# Design review: an antibody Fv against phosphoribosyl-ATP pyrophosphatase

The target is phosphoribosyl-ATP pyrophosphatase, a histidine biosynthesis enzyme, from the Terrabacteria group. Its site combines an exposed loop with helices rich in charged side chains.

Target sequence: MLRELESIIQDRKTNPREGSYTTTLFNAGIHKISQKVGEEAVEVIVAALGQTRAEQIGELSDLFYHTFVLMAQLDLTLDDVEAELRKRHTR

Starting Fv: VH: QVQLVQSGAEVKKPGASVKVSCKASGYTSRHYFMHWVRQAPGQGLEWVGWIDIRDGPTFYAQKFRGRVTMTRDTSISTAYMELSRLRSDDTAVYYCARSDAFDDSQRMDYWGRGTLVTVSS VL: QAVLTQPPSVSGAPGQRVTISCTGSSSNNLGRDYVHWYQQLPGTAPKLLIYGDSDRPSGVPDRFSGSKSGTSASLAITGLQAEDEADYYCQSYDSSLSALVFGGGTQLTVL

Here is the predicted structure of the unmutated complex.
Amino acid sequence: MLRELESIIQDRKTNPREGSYTTTLFNAGIHKISQKVGEEAVEVIVAALGQTRAEQIGELSDLFYHTFVLMAQLDLTLDDVEAELRKRHTR
Amino acid sequence: QVQLVQSGAEVKKPGASVKVSCKASGYTSRHYFMHWVRQAPGQGLEWVGWIDIRDGPTFYAQKFRGRVTMTRDTSISTAYMELSRLRSDDTAVYYCARSDAFDDSQRMDYWGRGTLVTVSS
Amino acid sequence: QAVLTQPPSVSGAPGQRVTISCTGSSSNNLGRDYVHWYQQLPGTAPKLLIYGDSDRPSGVPDRFSGSKSGTSASLAITGLQAEDEADYYCQSYDSSLSALVFGGGTQLTVL
Repeated sequence: MLRELESIIQDRKTNPREGSYTTTLFNAGIHKISQKVGEEAVEVIVAALGQTRAEQIGELSDLFYHTFVLMAQLDLTLDDVEAELRKRHTR
Repeated sequence: QVQLVQSGAEVKKPGASVKVSCKASGYTSRHYFMHWVRQAPGQGLEWVGWIDIRDGPTFYAQKFRGRVTMTRDTSISTAYMELSRLRSDDTAVYYCARSDAFDDSQRMDYWGRGTLVTVSS
Repeated sequence: QAVLTQPPSVSGAPGQRVTISCTGSSSNNLGRDYVHWYQQLPGTAPKLLIYGDSDRPSGVPDRFSGSKSGTSASLAITGLQAEDEADYYCQSYDSSLSALVFGGGTQLTVL
């Protein structure tokens, strides 16, 4: 699913749709996208400290979503991140 | 378990305004759009617009721009649709319906029971 | 009129198969956007029946199925039952209108 989400978000960047939440993020630009990533990270912390499993999964999912939007804005891919992580954990 | 509870029926004269409410309960996602869809008697469904419940932006069908205002009060989990300068052809059942904000396909997975708005002279 | 064209009515006997078409117009050919289907039982609100062209929500029987070719979509109902008597709507996004659009609706009668 995460690679599918990456593809969906990348496609929306190249094919904007008026009324799409993802398009509103790309139109607003890096500052707004970065703000949303920070907001969702805080919500993950709040969920971890006192909310249900469903709420925890929901906030993590929201964080991943906005992180992939940020990555698309920066022209970074999940393969780039995986390559870096593999360098750190060889063997 | 998600429930959308709408305000009661309204009778209005042409030229008046109406404000319909939709209260959400039992919801597990925090970022959703509340859509408004109307259905005139014996007619099909017509999309009016949506409001982003979390962030506040709105998106209206062109037919309703300038007459519709959608708002929300997150403290009571309630969305509102106000339609102004009413005419007789605004008589319809007005539904609220929800979609996940991250789903660009915008499938409406939960619906209110509808609010009948009657505009008669 | 409607961007998405549906037959106004279809009918079938119990146990039979019926299909309901949803055909795009010049402003929406259904090629780039998902199609959703809603069932509206008499006197009730619409209910999501099929999403993403062919997916069923939990609780919808597998005798309901959706499909799409690039210019049209189809809802199929097999093993037709009396409780299937309802209005059915397709829904998609139209980029030229910048709007969600519904088909005109199809009244299914079970004879």

Numbering is sequential along each chain, and binder residues are marked heavy or light. Initially, both chains meet the target loop around R17, E18 and G19, while the heavy chain also reaches the helices. Every structure and binding outcome here is computed, and none is measured. Each candidate is made from, and compared with, the best design so far, called the parent.

## Light R32T and light Y93E

With light R32T and Y93E, predicted binding gets far worse. In the parent, light Y93 rests against target R17 and hydrogen-bonds to the E18 backbone, while light R32 only grazes target N15. The candidate cannot be placed reliably, so its contacts are unknown. Losing the tyrosine is the likelier cause, though the pair leaves this open.

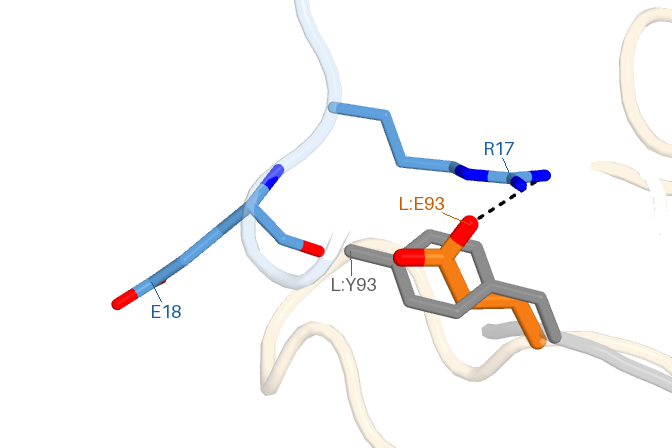
Light Y93E beside target R17 and E18, with the old side chain gray, the new one orange and target residues blue. Each close-up shows one of several predicted models, with close polar atoms joined by dashes; the text goes by what most predictions agree on, which may be fewer bonds.

## Heavy D104S and light D33Y

The affinity prediction for heavy D104S with light D33Y is a steep decline. Both mutations remove an acid paired with a target arginine: heavy D104 with R12, and light D33 with R17. Neither replacement can form a salt bridge, which may explain why no dependable binding mode emerges.

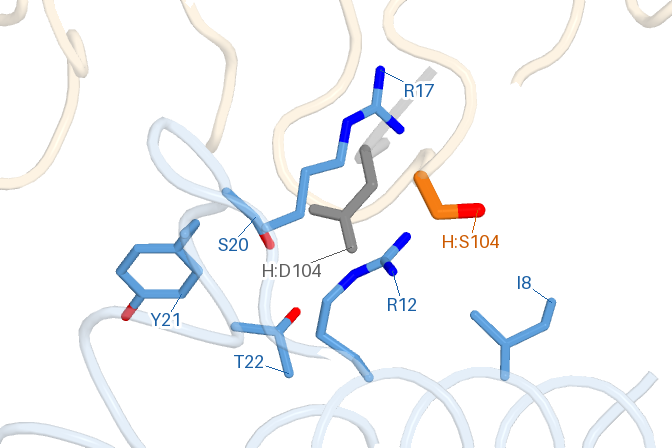
Heavy D104S among target I8, R12, R17 and S20.

## Heavy D55E and heavy F102V

Carrying heavy D55E and F102V, the Fv is predicted to bind worse than the parent. Heavy F102 lies against target Y21, D62, Y65 and H66, whereas valine reaches only Y65. Heavy E55 keeps the salt bridge to target K36 and adds K32, and heavy R30 gains one to target E43. Extra charge pairs evidently do not guarantee a gain.

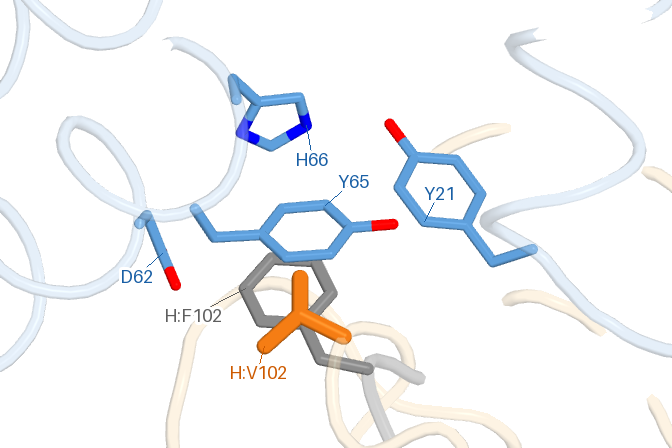
Heavy F102V with target Y21, D62, Y65 and H66.

## Heavy R30K and heavy A101M

Once heavy R30K and A101M are made, the Fv is expected to grip more loosely. Heavy M101 packs against target Y21, which alanine hardly reaches, but heavy K30 gives up the salt bridge to target E55. Heavy H31 also shifts from target Y21 to E40 and D62, and heavy R54 loses its bridge to D62. This rearrangement may cost more than the methionine adds.

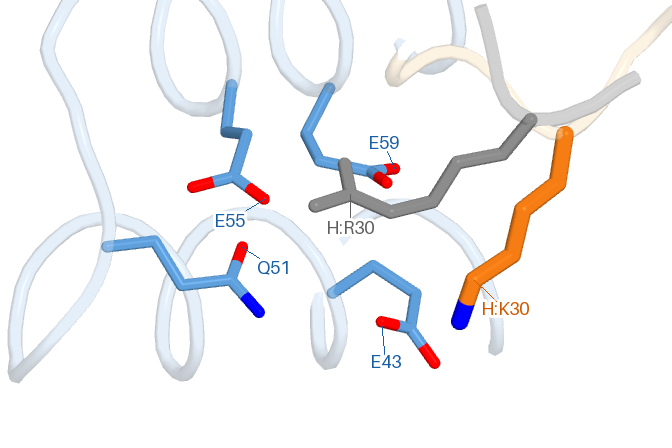
Heavy R30K near target E43, E55 and E59.

## Heavy R30N and heavy F102L

The computed effect of heavy R30N with F102L is neutral, so the parent stays. Leucine keeps the phenylalanine's packing partners, suggesting that heavy 102 need not be aromatic. Salt bridges from heavy R30 to target E55 and from heavy R54 to target D62 disappear, so neither looks essential.

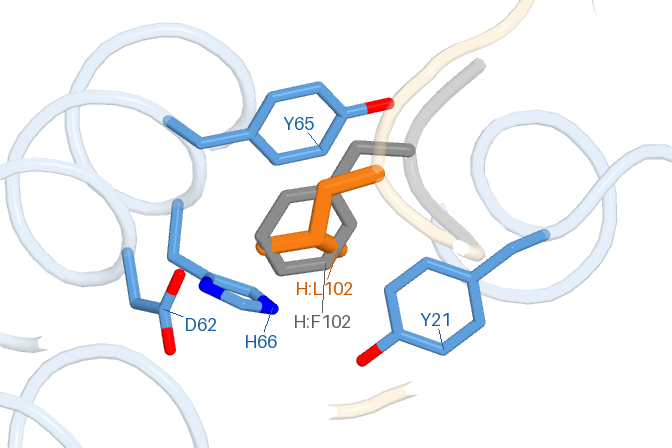
Heavy F102L with target Y21, D62, Y65 and H66.

## Heavy F33M and heavy D104N

When it comes to heavy F33M and D104N, modelled binding gets much worse. Heavy N104 keeps the hydrogen bonds to target R17 and S20 and still touches R12, but the salt bridge is gone. That makes the lost charge a plausible cause. It is not isolated, since heavy M33 now presses on target Y21 and heavy D55 sits near the like-charged target E39.

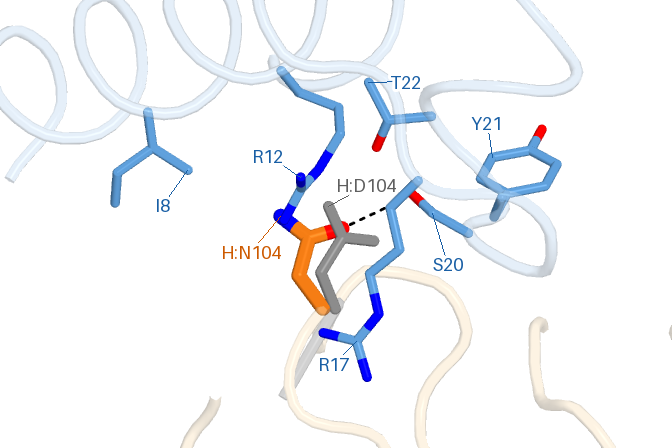
Heavy D104N among target R12, R17 and S20.

## Heavy W50N and light Y93E

For heavy W50N with light Y93E, predicted affinity falls sharply. The mutations remove the aromatic rings lying against target G19 and R17, respectively. No trustworthy pose results, so weaker support for the target loop is an inference from the parent alone.

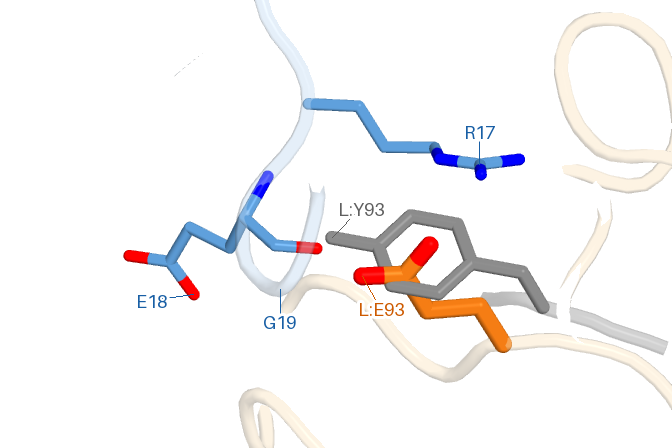
Light Y93E beside target R17, E18 and G19.

## Heavy F102I and light Y93E

Carrying heavy F102I and light Y93E, the candidate is predicted to bind far worse. Heavy I102 retains only target Y65. Light E93 forms a salt bridge with target R17 but lacks the hydrogen bond to the E18 backbone. A complementary charge seems a poor substitute for a ring here, although the isoleucine may share the blame.

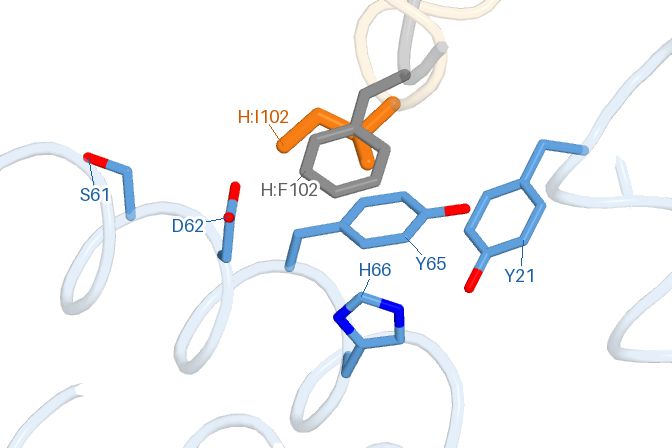
Heavy F102I with target Y21, D62, Y65 and H66.

## Heavy F102V and light Y93R

With heavy F102V and light Y93R in place, the expected grip is far looser. The complex is too uncertain to assign contacts. An arginine at light 93 would bring positive charge beside target R17, so repulsion is plausible, alongside any cost of trimming heavy 102.

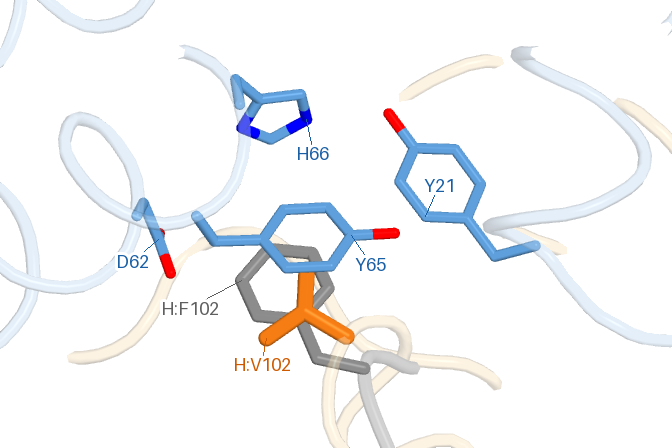
Heavy F102V beside target Y21, D62, Y65 and H66.

## Heavy F102Y and light D33E

The computed call on heavy F102Y with light D33E is unfavorable. Heavy Y102 keeps the same packing partners and light E33 still pairs with target R17, so the local contacts do not explain it. The cost may lie elsewhere: heavy R54 and D55 lose their bridges to target D62 and K36, and heavy F59 comes off target G19.

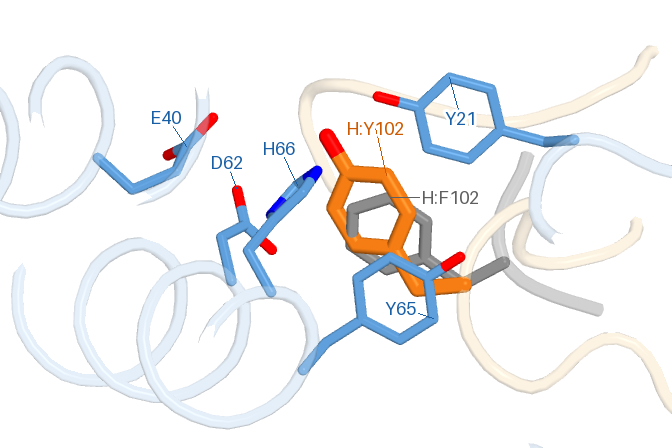
Heavy F102Y with target Y21, E40, D62, Y65 and H66.

## Heavy F102T and heavy D104E

With heavy F102T and D104E, predicted binding gets better, and this candidate becomes the parent. The longer heavy E104 keeps the target R12 bridge and S20 hydrogen bond, gives up the backbone bond to R17, and adds packing against I8 and hydrogen bonding to T22. Heavy T102 touches only target Y65, but heavy A101 now settles against Y21, and heavy R30 replaces heavy R54 as the partner of target D62. Broad packing at heavy 102 thus appears dispensable, though neither mutation can take sole credit.

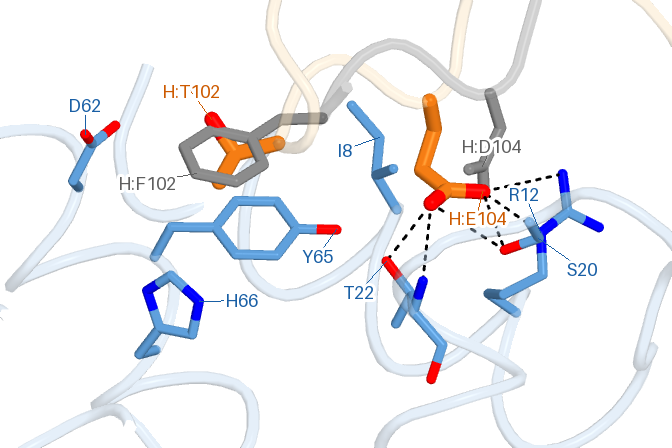
Heavy D104E and F102T with target I8, R12, S20, T22 and Y65.

## Heavy P57V and light Y93S

The affinity prediction for heavy P57V with light Y93S is a large decline from the new parent. Heavy 57 makes no lasting target contact as either residue. Light S93 scarcely reaches target R17 and loses the E18 backbone bond, which again points to the missing ring. The bridge from heavy D55 to target K36 also goes, so an indirect effect of replacing the proline remains possible.

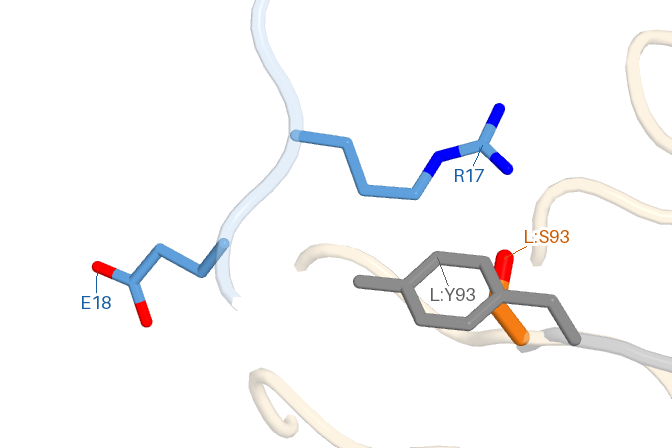
Light Y93S beside target R17 and E18.

## Heavy A101V and heavy E104D

Carrying heavy A101V and E104D, the Fv is predicted to bind better, and both mutations go forward. Heavy V101 stays against target Y21, plausibly offering the ring more nonpolar surface. The restored heavy D104 loses the bonds to target T22 but keeps I8, R12 and S20. The glutamate's extra reach therefore seems unnecessary.

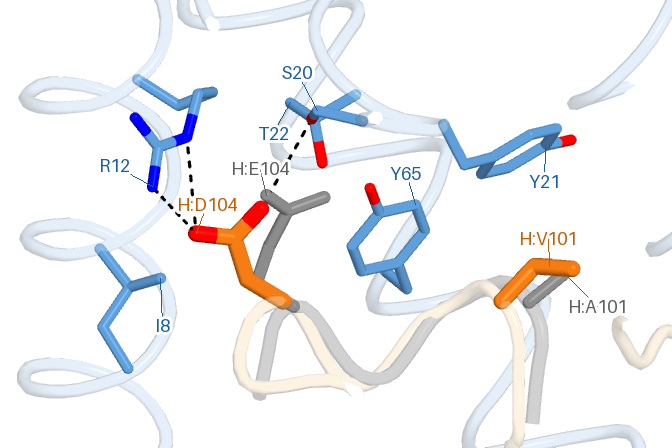
Heavy E104D and A101V with target I8, R12, S20, Y21 and T22.

## Heavy H31W and heavy W50L

Once heavy H31W and W50L are made, the Fv is expected to hold the target far more loosely. Heavy W31 keeps target Y21 and adds H66, but heavy L50 only brushes target G19, and light S98 loses its hydrogen bond to target E18. Poorer contact with the loop may be responsible, as may the bulk at heavy 31.

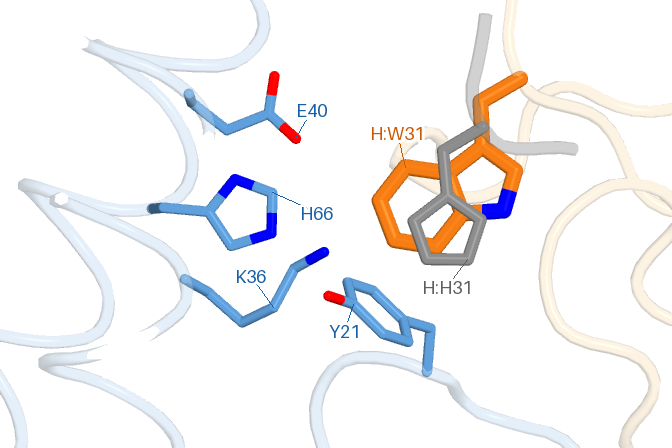
Heavy H31W near target Y21, K36, E40 and H66.

## Heavy V101A and heavy Q106Y

The computed verdict on heavy V101A with Q106Y is strongly unfavorable. Heavy A101 still meets target Y21, and heavy Y106 bonds to the backbone of target S20 as well as G19. Heavy Y27 and H31 gain hydrogen bonds to target E59 and Y21, while heavy D104 slips off target I8. Reduced nonpolar packing may matter, but these contacts do not explain so large a drop.

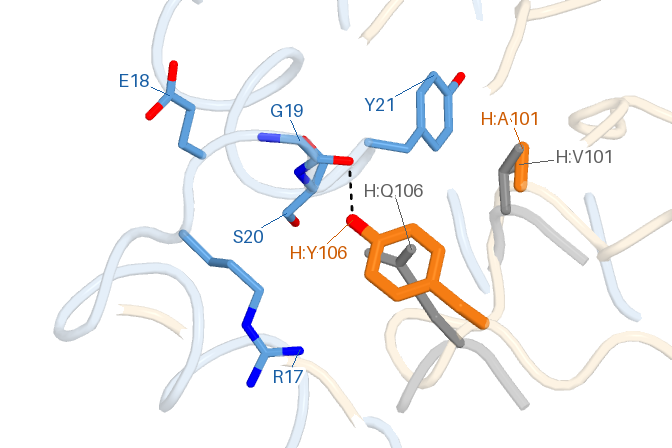
Heavy Q106Y and V101A along target R17 to Y21.

## Heavy W50Q and light Y93W

When it comes to heavy W50Q and light Y93W, predicted binding improves, and both are kept. Heavy Q50 replaces packing against target G19 with a hydrogen bond to its backbone. Light W93 loses the bond to target E18 but lies against R17, where a larger ring could suit the flat, cationic guanidinium. The gain, which belongs to the pair, comes even though heavy Q106 loses its bond to target G19 and light S98 leaves target E18.

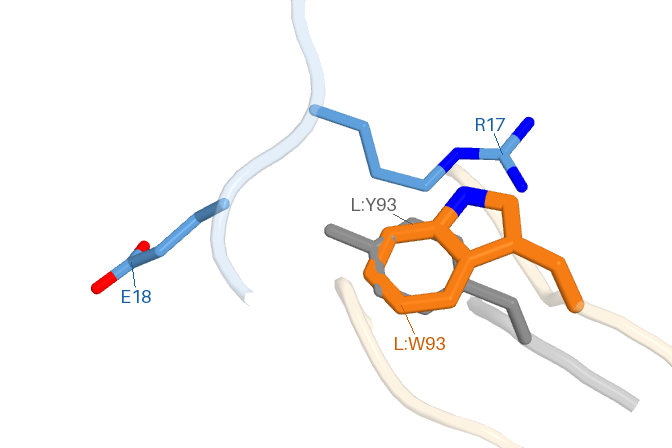
Light Y93W beside target R17 and E18.

## The resulting design and what the target favors

The best design carries heavy W50Q, A101V and F102T with light Y93W. It is predicted to bind far better than the starting Fv, and its interface is modelled with confidence.

Final Fv: VH: QVQLVQSGAEVKKPGASVKVSCKASGYTSRHYFMHWVRQAPGQGLEWVGQIDIRDGPTFYAQKFRGRVTMTRDTSISTAYMELSRLRSDDTAVYYCARSDVTDDSQRMDYWGRGTLVTVSS VL: QAVLTQPPSVSGAPGQRVTISCTGSSSNNLGRDYVHWYQQLPGTAPKLLIYGDSDRPSGVPDRFSGSKSGTSASLAITGLQAEDEADYYCQSWDSSLSALVFGGGTQLTVL

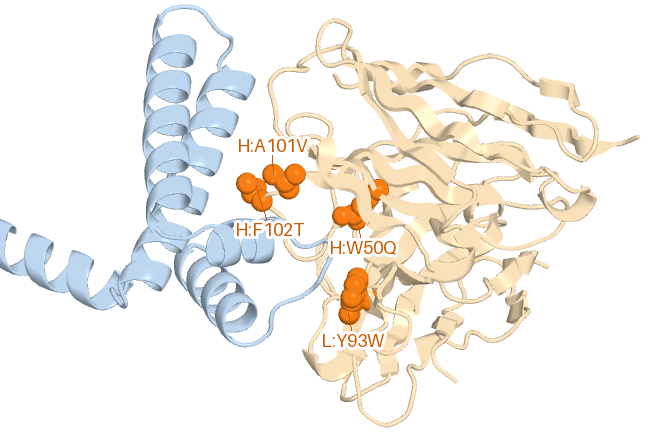
The whole final complex, with the target pale blue, the binder pale orange and side chains that differ from the start as orange spheres.

Because mutations come in pairs, the preferences of single positions are inferences. Most consistently, the predictions favor an acid at heavy 104 to pair with target R12, and an aromatic ring at light 93 against target R17, which light D33 also engages. Around these they favor contact with target G19 from heavy 50, by tryptophan packing or a glutamine hydrogen bond, and a compact hydrophobe such as valine at heavy 101, joining heavy H31 and F33 on target Y21. Threonine suffices at heavy 102 against target Y65.

The predictions argue against neutral residues at heavy 104, and against small or charged residues at light 93. Extra salt bridges or hydrogen bonds elsewhere do not reliably help, so the favored designs keep both target arginines engaged and target Y21 covered.